# Reading a minibinder's interface with shikimate kinase

The starting design is an 85-residue minibinder that lays two helices against bacterial shikimate kinase.

Target: MSSYLITGDSGSGKTSVIWELEKRGYTAYNTDDLPVTRLENELGQPVDWPPPPVDWSKYGWNWQEKDLREILDSDETVFVGALASNQDRFFSWFTKIFVLLVDTETLRHRILSRTDHDFGKDPQELQNILERHAQLQEELLAAPGAMAIDAQRSLDSVVRDIISAIELG

Starting binder: SEEALAASSRYSARKLHEYQRAKALDPNLSADKERRLEQAVKSSVKLQIRLLRKRGYNAKADSVEAGRNAFLDGGDMDALMRALA

Here is the predicted structure of the unmutated complex.
Amino acid sequence: MSSYLITGDSGSGKTSVIWELEKRGYTAYNTDDLPVTRLENELGQPVDWPPPPVDWSKYGWNWQEKDLREILDSDETVFVGALASNQDRFFSWFTKIFVLLVDTETLRHRILSRTDHDFGKDPQELQNILERHAQLQEELLAAPGAMAIDAQRSLDSVVRDIISAIELG
Amino acid sequence: SEEALAASSRYSARKLHEYQRAKALDPNLSADKERRLEQAVKSSVKLQIRLLRKRGYNAKADSVEAGRNAFLDGGDMDALMRALA
Repeated sequence: MSSYLITGDSGSGKTSVIWELEKRGYTAYNTDDLPVTRLENELGQPVDWPPPPVDWSKYGWNWQEKDLREILDSDETVFVGALASNQDRFFSWFTKIFVLLVDTETLRHRILSRTDHDFGKDPQELQNILERHAQLQEELLAAPGAMAIDAQRSLDSVVRDIISAIELG
Repeated sequence: SEEALAASSRYSARKLHEYQRAKALDPNLSADKERRLEQAVKSSVKLQIRLLRKRGYNAKADSVEAGRNAFLDGGDMDALMRALA
């Protein structure tokens, strides 16, 4: 069966899209909510979060290969929402990769206004995220077969485009 | 692997405990945070049921599924906690 990655920067709407897909009856996981993703040091050992800003040259928010395989080994279509540090190692495991795009202004607003968690609210962390945002989006779109999704539209429109793309191939 | 099953069970129980604590003790619990905590329980239990069925533990999978349904339909956190034990 087919598996799909929904990726994008923090604040792009990955969680909302995953939850809406689940509400519509699809099997969908935000891997940030599962043990499949953990913070690791340079030696691949699990560690606690350092104080922000995180030095991503020394840490990775990494998918664990065996756990990801368990999630994707399914008789049904599976959606995965994530921005994992090592996700490029696994792009070939997905039938299609959707990249949620937002402009930097929208990203800043969404990070600062959300109430479900605080990642990105530290002033230096926020600046780091905003400075790399455009480059990150270009890197994600370079993934083989990646499809851009304008995530500044309504949740219904975003999810409908994703569903239409998997139905049309 | 049995290690993946054990990790999944501990994670599901931890997420349910986080939800229970927030509902009982956090006077500032926002609807969005409550929803995120509830979705973390739902997602982790869904994965656990899949892992149990892949290993052929269907009686346990049925039990966890019943506990999940009692939780989602009627808020019965104790039923789900017992099923996860």

On the binder's first helix, Y11 rests on the target's D33–P35 loop. Its second helix runs past target W19 and Y29, offering basic side chains to several acidic residues. All structures and binding outcomes here are computed, not measured.

Below, mutated positions belong to the binder, and the partners they touch belong to the target.

## Design 1

Problem: Y11 packs on D33, L34 and P35 and hydrogen-bonds to their loop's backbone, Q39 lies against W19, and A40 grazes D33. What does Y11→K/Q39→K/A40→V do?

Solution: It is predicted to be damaging, and no reliable pose emerges. Losing the aromatic ring may matter, but three simultaneous mutations obscure the cause.

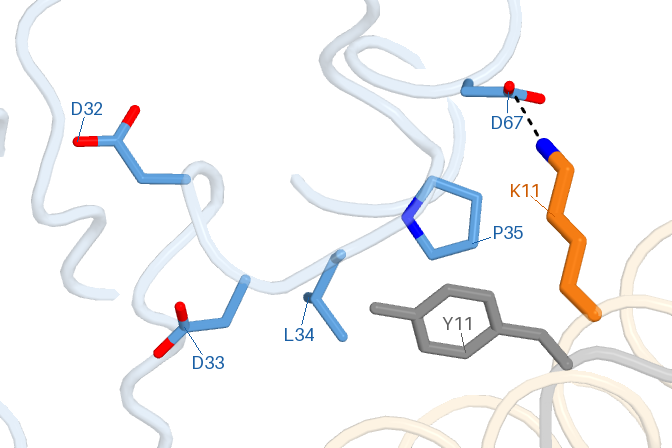
Y11→K near target D33, L34 and P35, with the old side chain gray, the new one orange and target residues blue. These views use one predicted model apiece and draw its polar contacts as dashes; the text counts only contacts that most of the models share.

## Design 2

Problem: R35 and R36 touch W19, R36 also pairs with D33 and D116, and L47 sits against Y29, L34 and I71. How does R35→Q/R36→K/L47→G fare?

Solution: The design is predicted to bind more weakly and cannot be placed confidently. Glycine removes a hydrophobic side chain and can loosen a helix, though either arginine mutation could contribute.

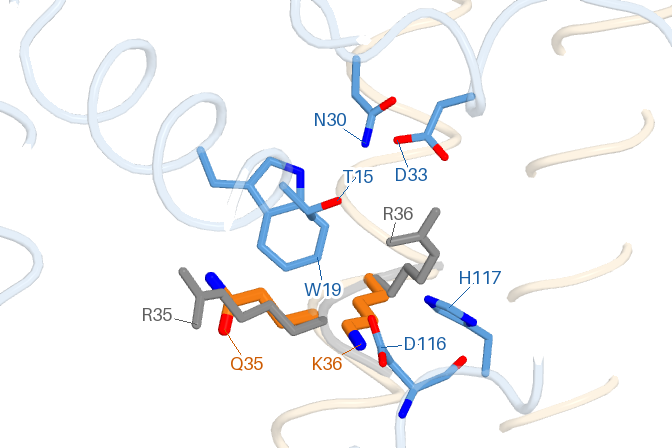
R36→K/R35→Q, laid onto the earlier pose, near target W19, D33 and D116.

## Design 3

Problem: A40, in the second helix, only brushes D33. What follows from A40→P?

Solution: It is predicted to be highly advantageous and is carried forward. P40 packs on D33, as does binder Q39 now, and binder K46 reaches Y29, although the R36–D116 salt bridge and R50–Y29 hydrogen bond disappear. Proline usually disturbs helices; here it may seat this one better.

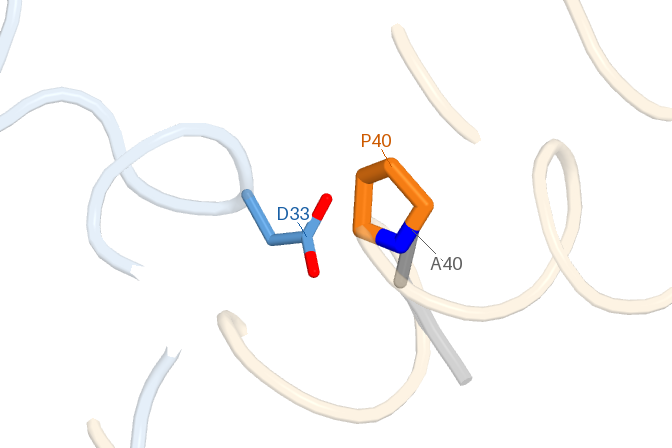
A40→P beside target D33.

## Design 4

Problem: P40 contacts D33, and L47 meets Y29, L34 and I71. S43 skims Y29, D33 and L34, while L51 skims E70. What about P40→D/S43→E/L47→V/L51→N?

Solution: This is computed to be strongly unfavorable, leaving no dependable pose. Two new acids near D33 may be repelled, and valine offers less hydrophobic reach.

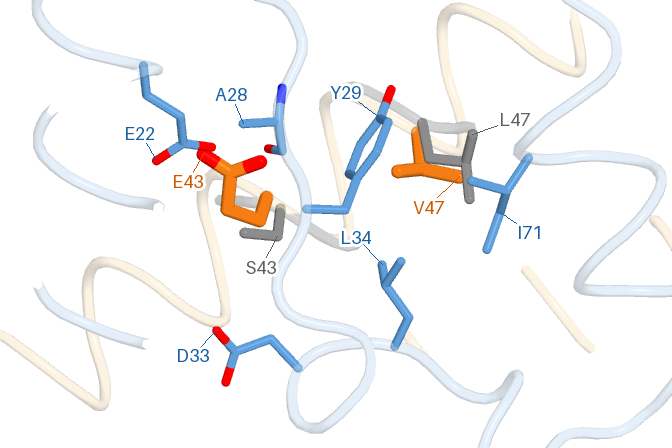
L47→V/S43→E, laid onto the earlier pose, near target Y29, D33, L34 and I71.

## Design 5

Problem: Y11 covers D33–P35, R36 touches D116 and H117, Q39 touches W19 and D33, and S43 makes only glancing contacts. Where does Y11→F/R36→A/Q39→E/S43→Q lead?

Solution: Weaker binding is predicted. F11 preserves the loop packing and Q43 hydrogen-bonds to E22, but A36 loses H117. E39 hydrogen-bonds to W19 yet sits near E22 and D33, where repulsion may outweigh the gains.

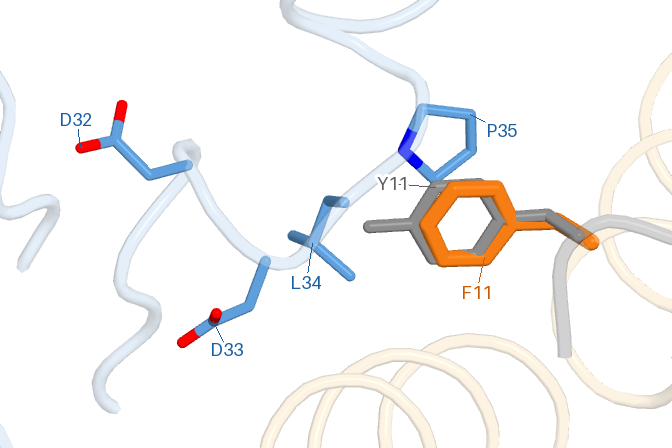
Y11→F against target D33, L34 and P35.

## Design 6

Problem: L25 has no steady partner, Q39 rests on W19 and D33, and S43 lightly touches the target. What comes of L25→A/Q39→R/S43→A?

Solution: The combination is computed to be unfavorable. R39 forms a salt bridge with D33 but leaves W19, and binder D32 loses contact with D116. Trimming L25 might also weaken the binder's own fold.

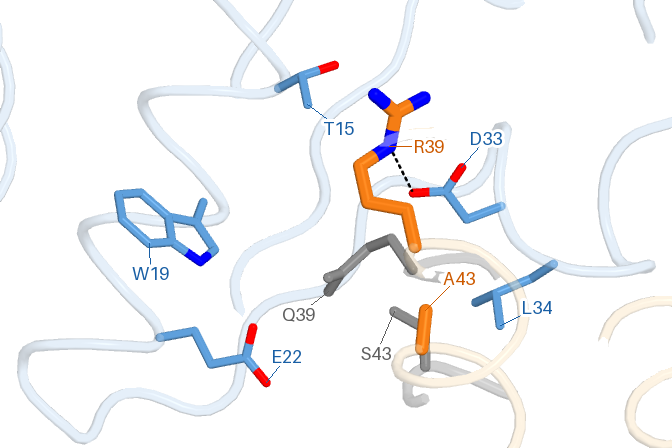
Q39→R/S43→A near target W19, D33 and L34.

## Design 7

Problem: A4 grazes K66, A7 has no regular contact, and Q39 meets W19 and D33. How does A4→S/A7→E/Q39→R compare?

Solution: It is predicted to be tolerated, with no clear gain, and is not kept. S4 hydrogen-bonds to D67, while R39 pairs with D33 and packs on T15 and W19. Placing E7 near the acidic D67 may offset these additions.

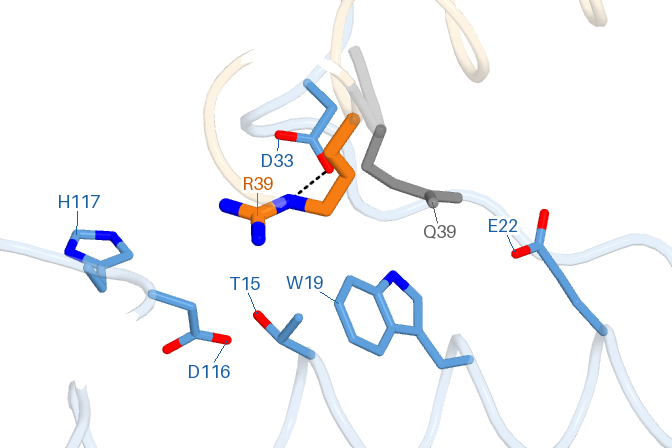
Q39→R among target T15, W19 and D33.

## Design 8

Problem: K33 skims T115 and D116, R36 packs on D116 and H117, and K46 pairs with E22 while touching Y29. What is the effect of K33→E/R36→H/K46→L?

Solution: The design is predicted to bind much more weakly. E33 has no steady contact, H36 retains only H117, and L46 keeps packing but cannot form the salt bridge. Stripping three positive charges probably suits this acidic surface poorly.

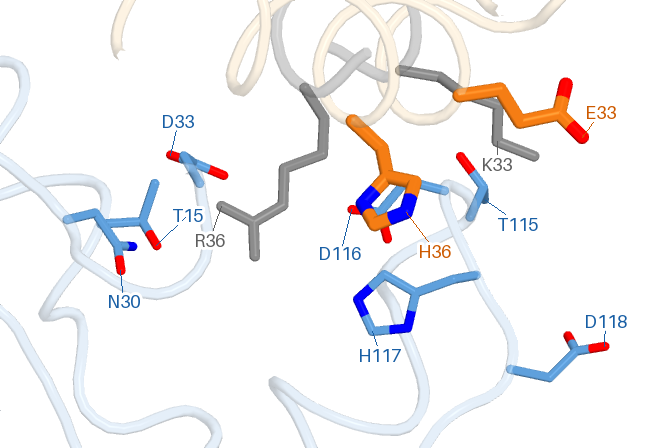
R36→H/K33→E near target T115, D116 and H117.

## Design 9

Problem: Y11 lies across D33–P35 and hydrogen-bonds to the backbone of D33. What happens with Y11→T?

Solution: This single mutation is predicted to be severely damaging, and the pose becomes uncertain. Threonine has a hydroxyl too, but is probably too short to cover the loop.

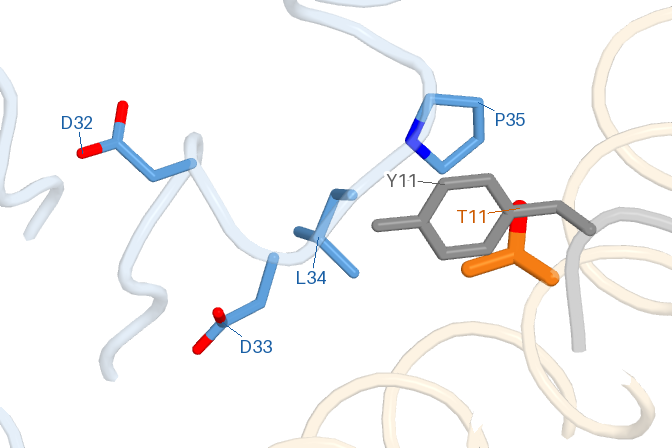
Y11→T beside target D33, L34 and P35.

## Design 10

Problem: R35 touches W19, and Q39 touches W19 and D33. R50 hydrogen-bonds to the backbone of E70 and I71, and R55 pairs with E70. What does R35→Q/Q39→N/R50→K/R55→I bring?

Solution: The computed effect is unfavorable. Q35 and N39 keep W19, but N39 loses D33, K50 trades the backbone bonds for a salt bridge with E76, and I55 has no steady partner. The lost polar contacts plausibly add up.

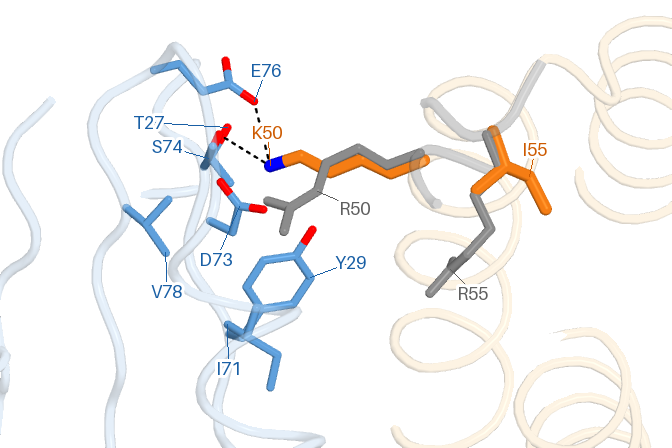
R50→K/R55→I near target I71, D73 and E76.

## Design 11

Problem: Q39 packs on both W19 and D33. How does Q39→L perform?

Solution: It is predicted to bind more weakly. Leucine keeps W19 but gives up D33, suggesting that hydrophobic packing alone is insufficient beside this acid.

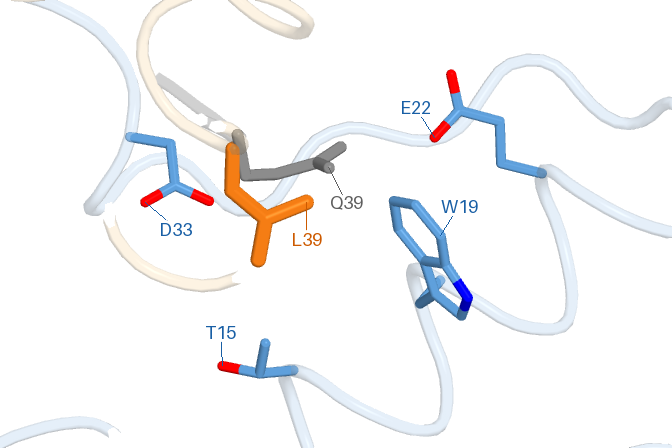
Q39→L near target W19 and D33.

## Design 12

Problem: Y11 again supplies the ring over D33–P35. What does Y11→K do on its own?

Solution: A large loss of binding is predicted, with no trustworthy pose. Lysine could in principle pair with D33, but apparently cannot replace a broad, flat ring.

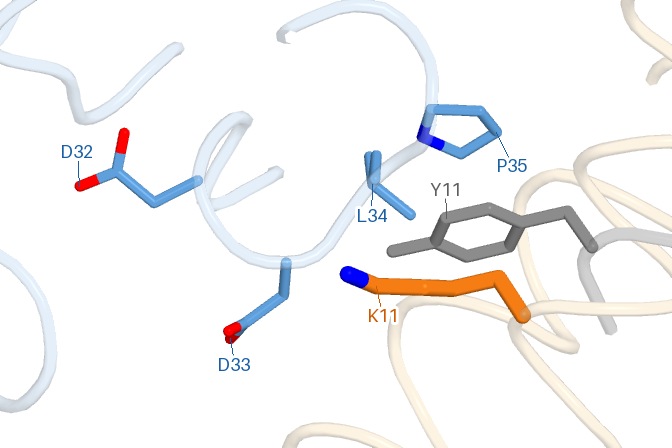
Y11→K beside target D33, L34 and P35.

## Design 13

Problem: A7 and S8 lack steady partners, while Q39 contacts W19 and D33. What results from A7→E/S8→N/Q39→R?

Solution: The design is predicted to bind more tightly and becomes the best design so far. E7 packs on P35 despite nearby D67, N8 brushes L34 and P35, and R39 pairs with D33. Binder S1 and A4 also reach E70. Design 7 shares two of these mutations without gaining, so N8, or retaining A4, may matter.

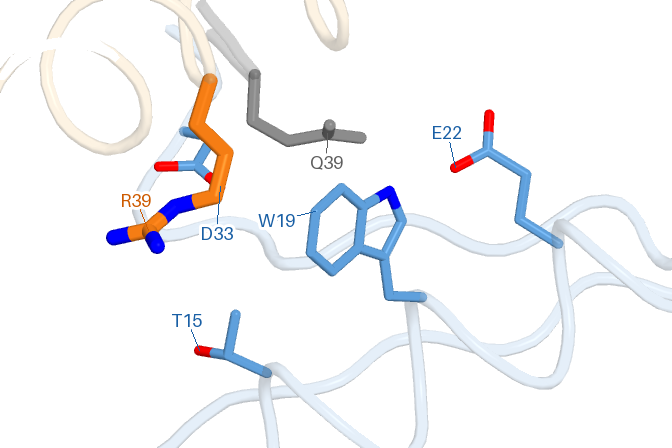
Q39→R near target W19, E22 and D33.

## Design 14

Problem: K54 forms a salt bridge with D73 and hydrogen-bonds to its backbone. What does K54→N change?

Solution: It is predicted to be tolerated, essentially a tie, so K54 stays. N54 scarcely reaches D73, while binder R36 gains a hydrogen bond to the backbone of T115. The lost contacts may be worth little, or may be compensated.

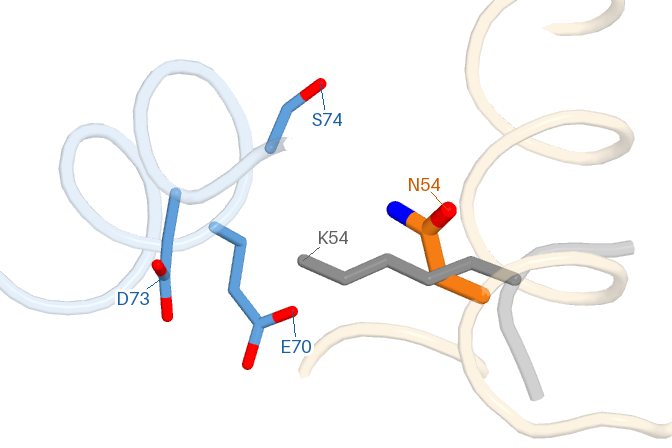
K54→N near target E70, D73 and S74.

## Design 15

Problem: A4 packs on E70 and Y11 on D33–P35, now without its hydrogen bond. K42 grazes W19, and L51 grazes E70. How does A4→S/Y11→F/K42→R/L51→M turn out?

Solution: It is computed to be favorable, and all four mutations are kept. S4 adds a hydrogen bond to D67, M51 packs on E70, F11 maintains the loop contacts, and R42 remains marginal. The added contacts may explain the gain, though none is isolated.

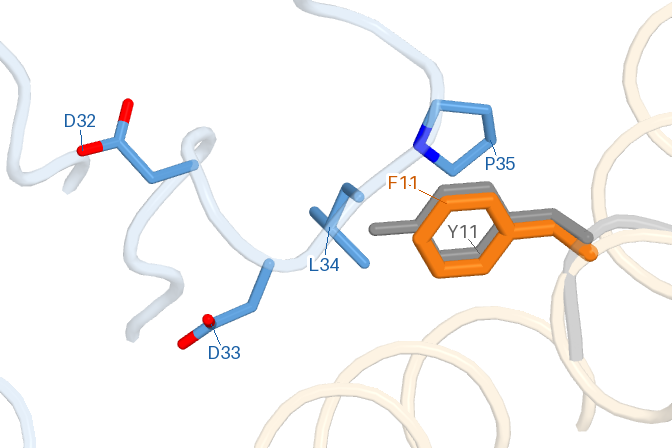
Y11→F over target D33, L34 and P35.

## Design 16

Problem: D26 and V45 have no consistent partners, and S43 skims Y29, D33 and L34. What does D26→N/S43→A/V45→S do?

Solution: Predicted binding is about unchanged, and the mutations are not adopted. A43 packs on L34 while the other two remain without contacts, so the interface probably changes too little to matter.

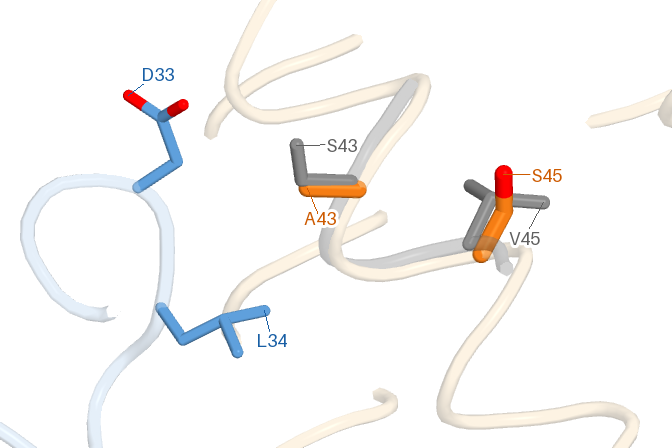
S43→A/V45→S near target D33 and L34.

## What the target favors

Design 15 is the best overall, with a confidently modelled interface and far tighter predicted binding than the start. It carries A4→S/A7→E/S8→N/Y11→F/Q39→R/A40→P/K42→R/L51→M.

Final binder: SEESLAENSRFSARKLHEYQRAKALDPNLSADKERRLERPVRSSVKLQIRMLRKRGYNAKADSVEAGRNAFLDGGDMDALMRALA

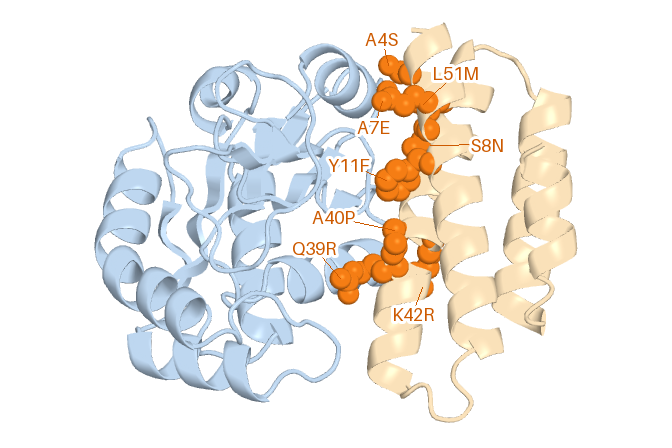
The final complex, with the target pale blue, the binder pale orange and side chains differing from the start as orange spheres.

The predictions most clearly favor an aromatic ring at binder position 11, over target D33–P35, and proline at 40, against D33. With less certainty, since these positions changed only in groups, they favor leucine at 47 against target Y29, L34 and I71, and long basic side chains at 36, 46, 50 and 55, facing D116, E22, E76 and E70 respectively.

Position 39 appears to suit glutamine or arginine, which can span target W19 and D33. Serine at 4 and methionine at 51 add contacts with target D67 and E70, while the charge at 54 seems dispensable.

The predictions argue against threonine or lysine at 11, leucine at 39, and combinations that shrink 47, put acids near target D33 or remove several positive charges from the second helix.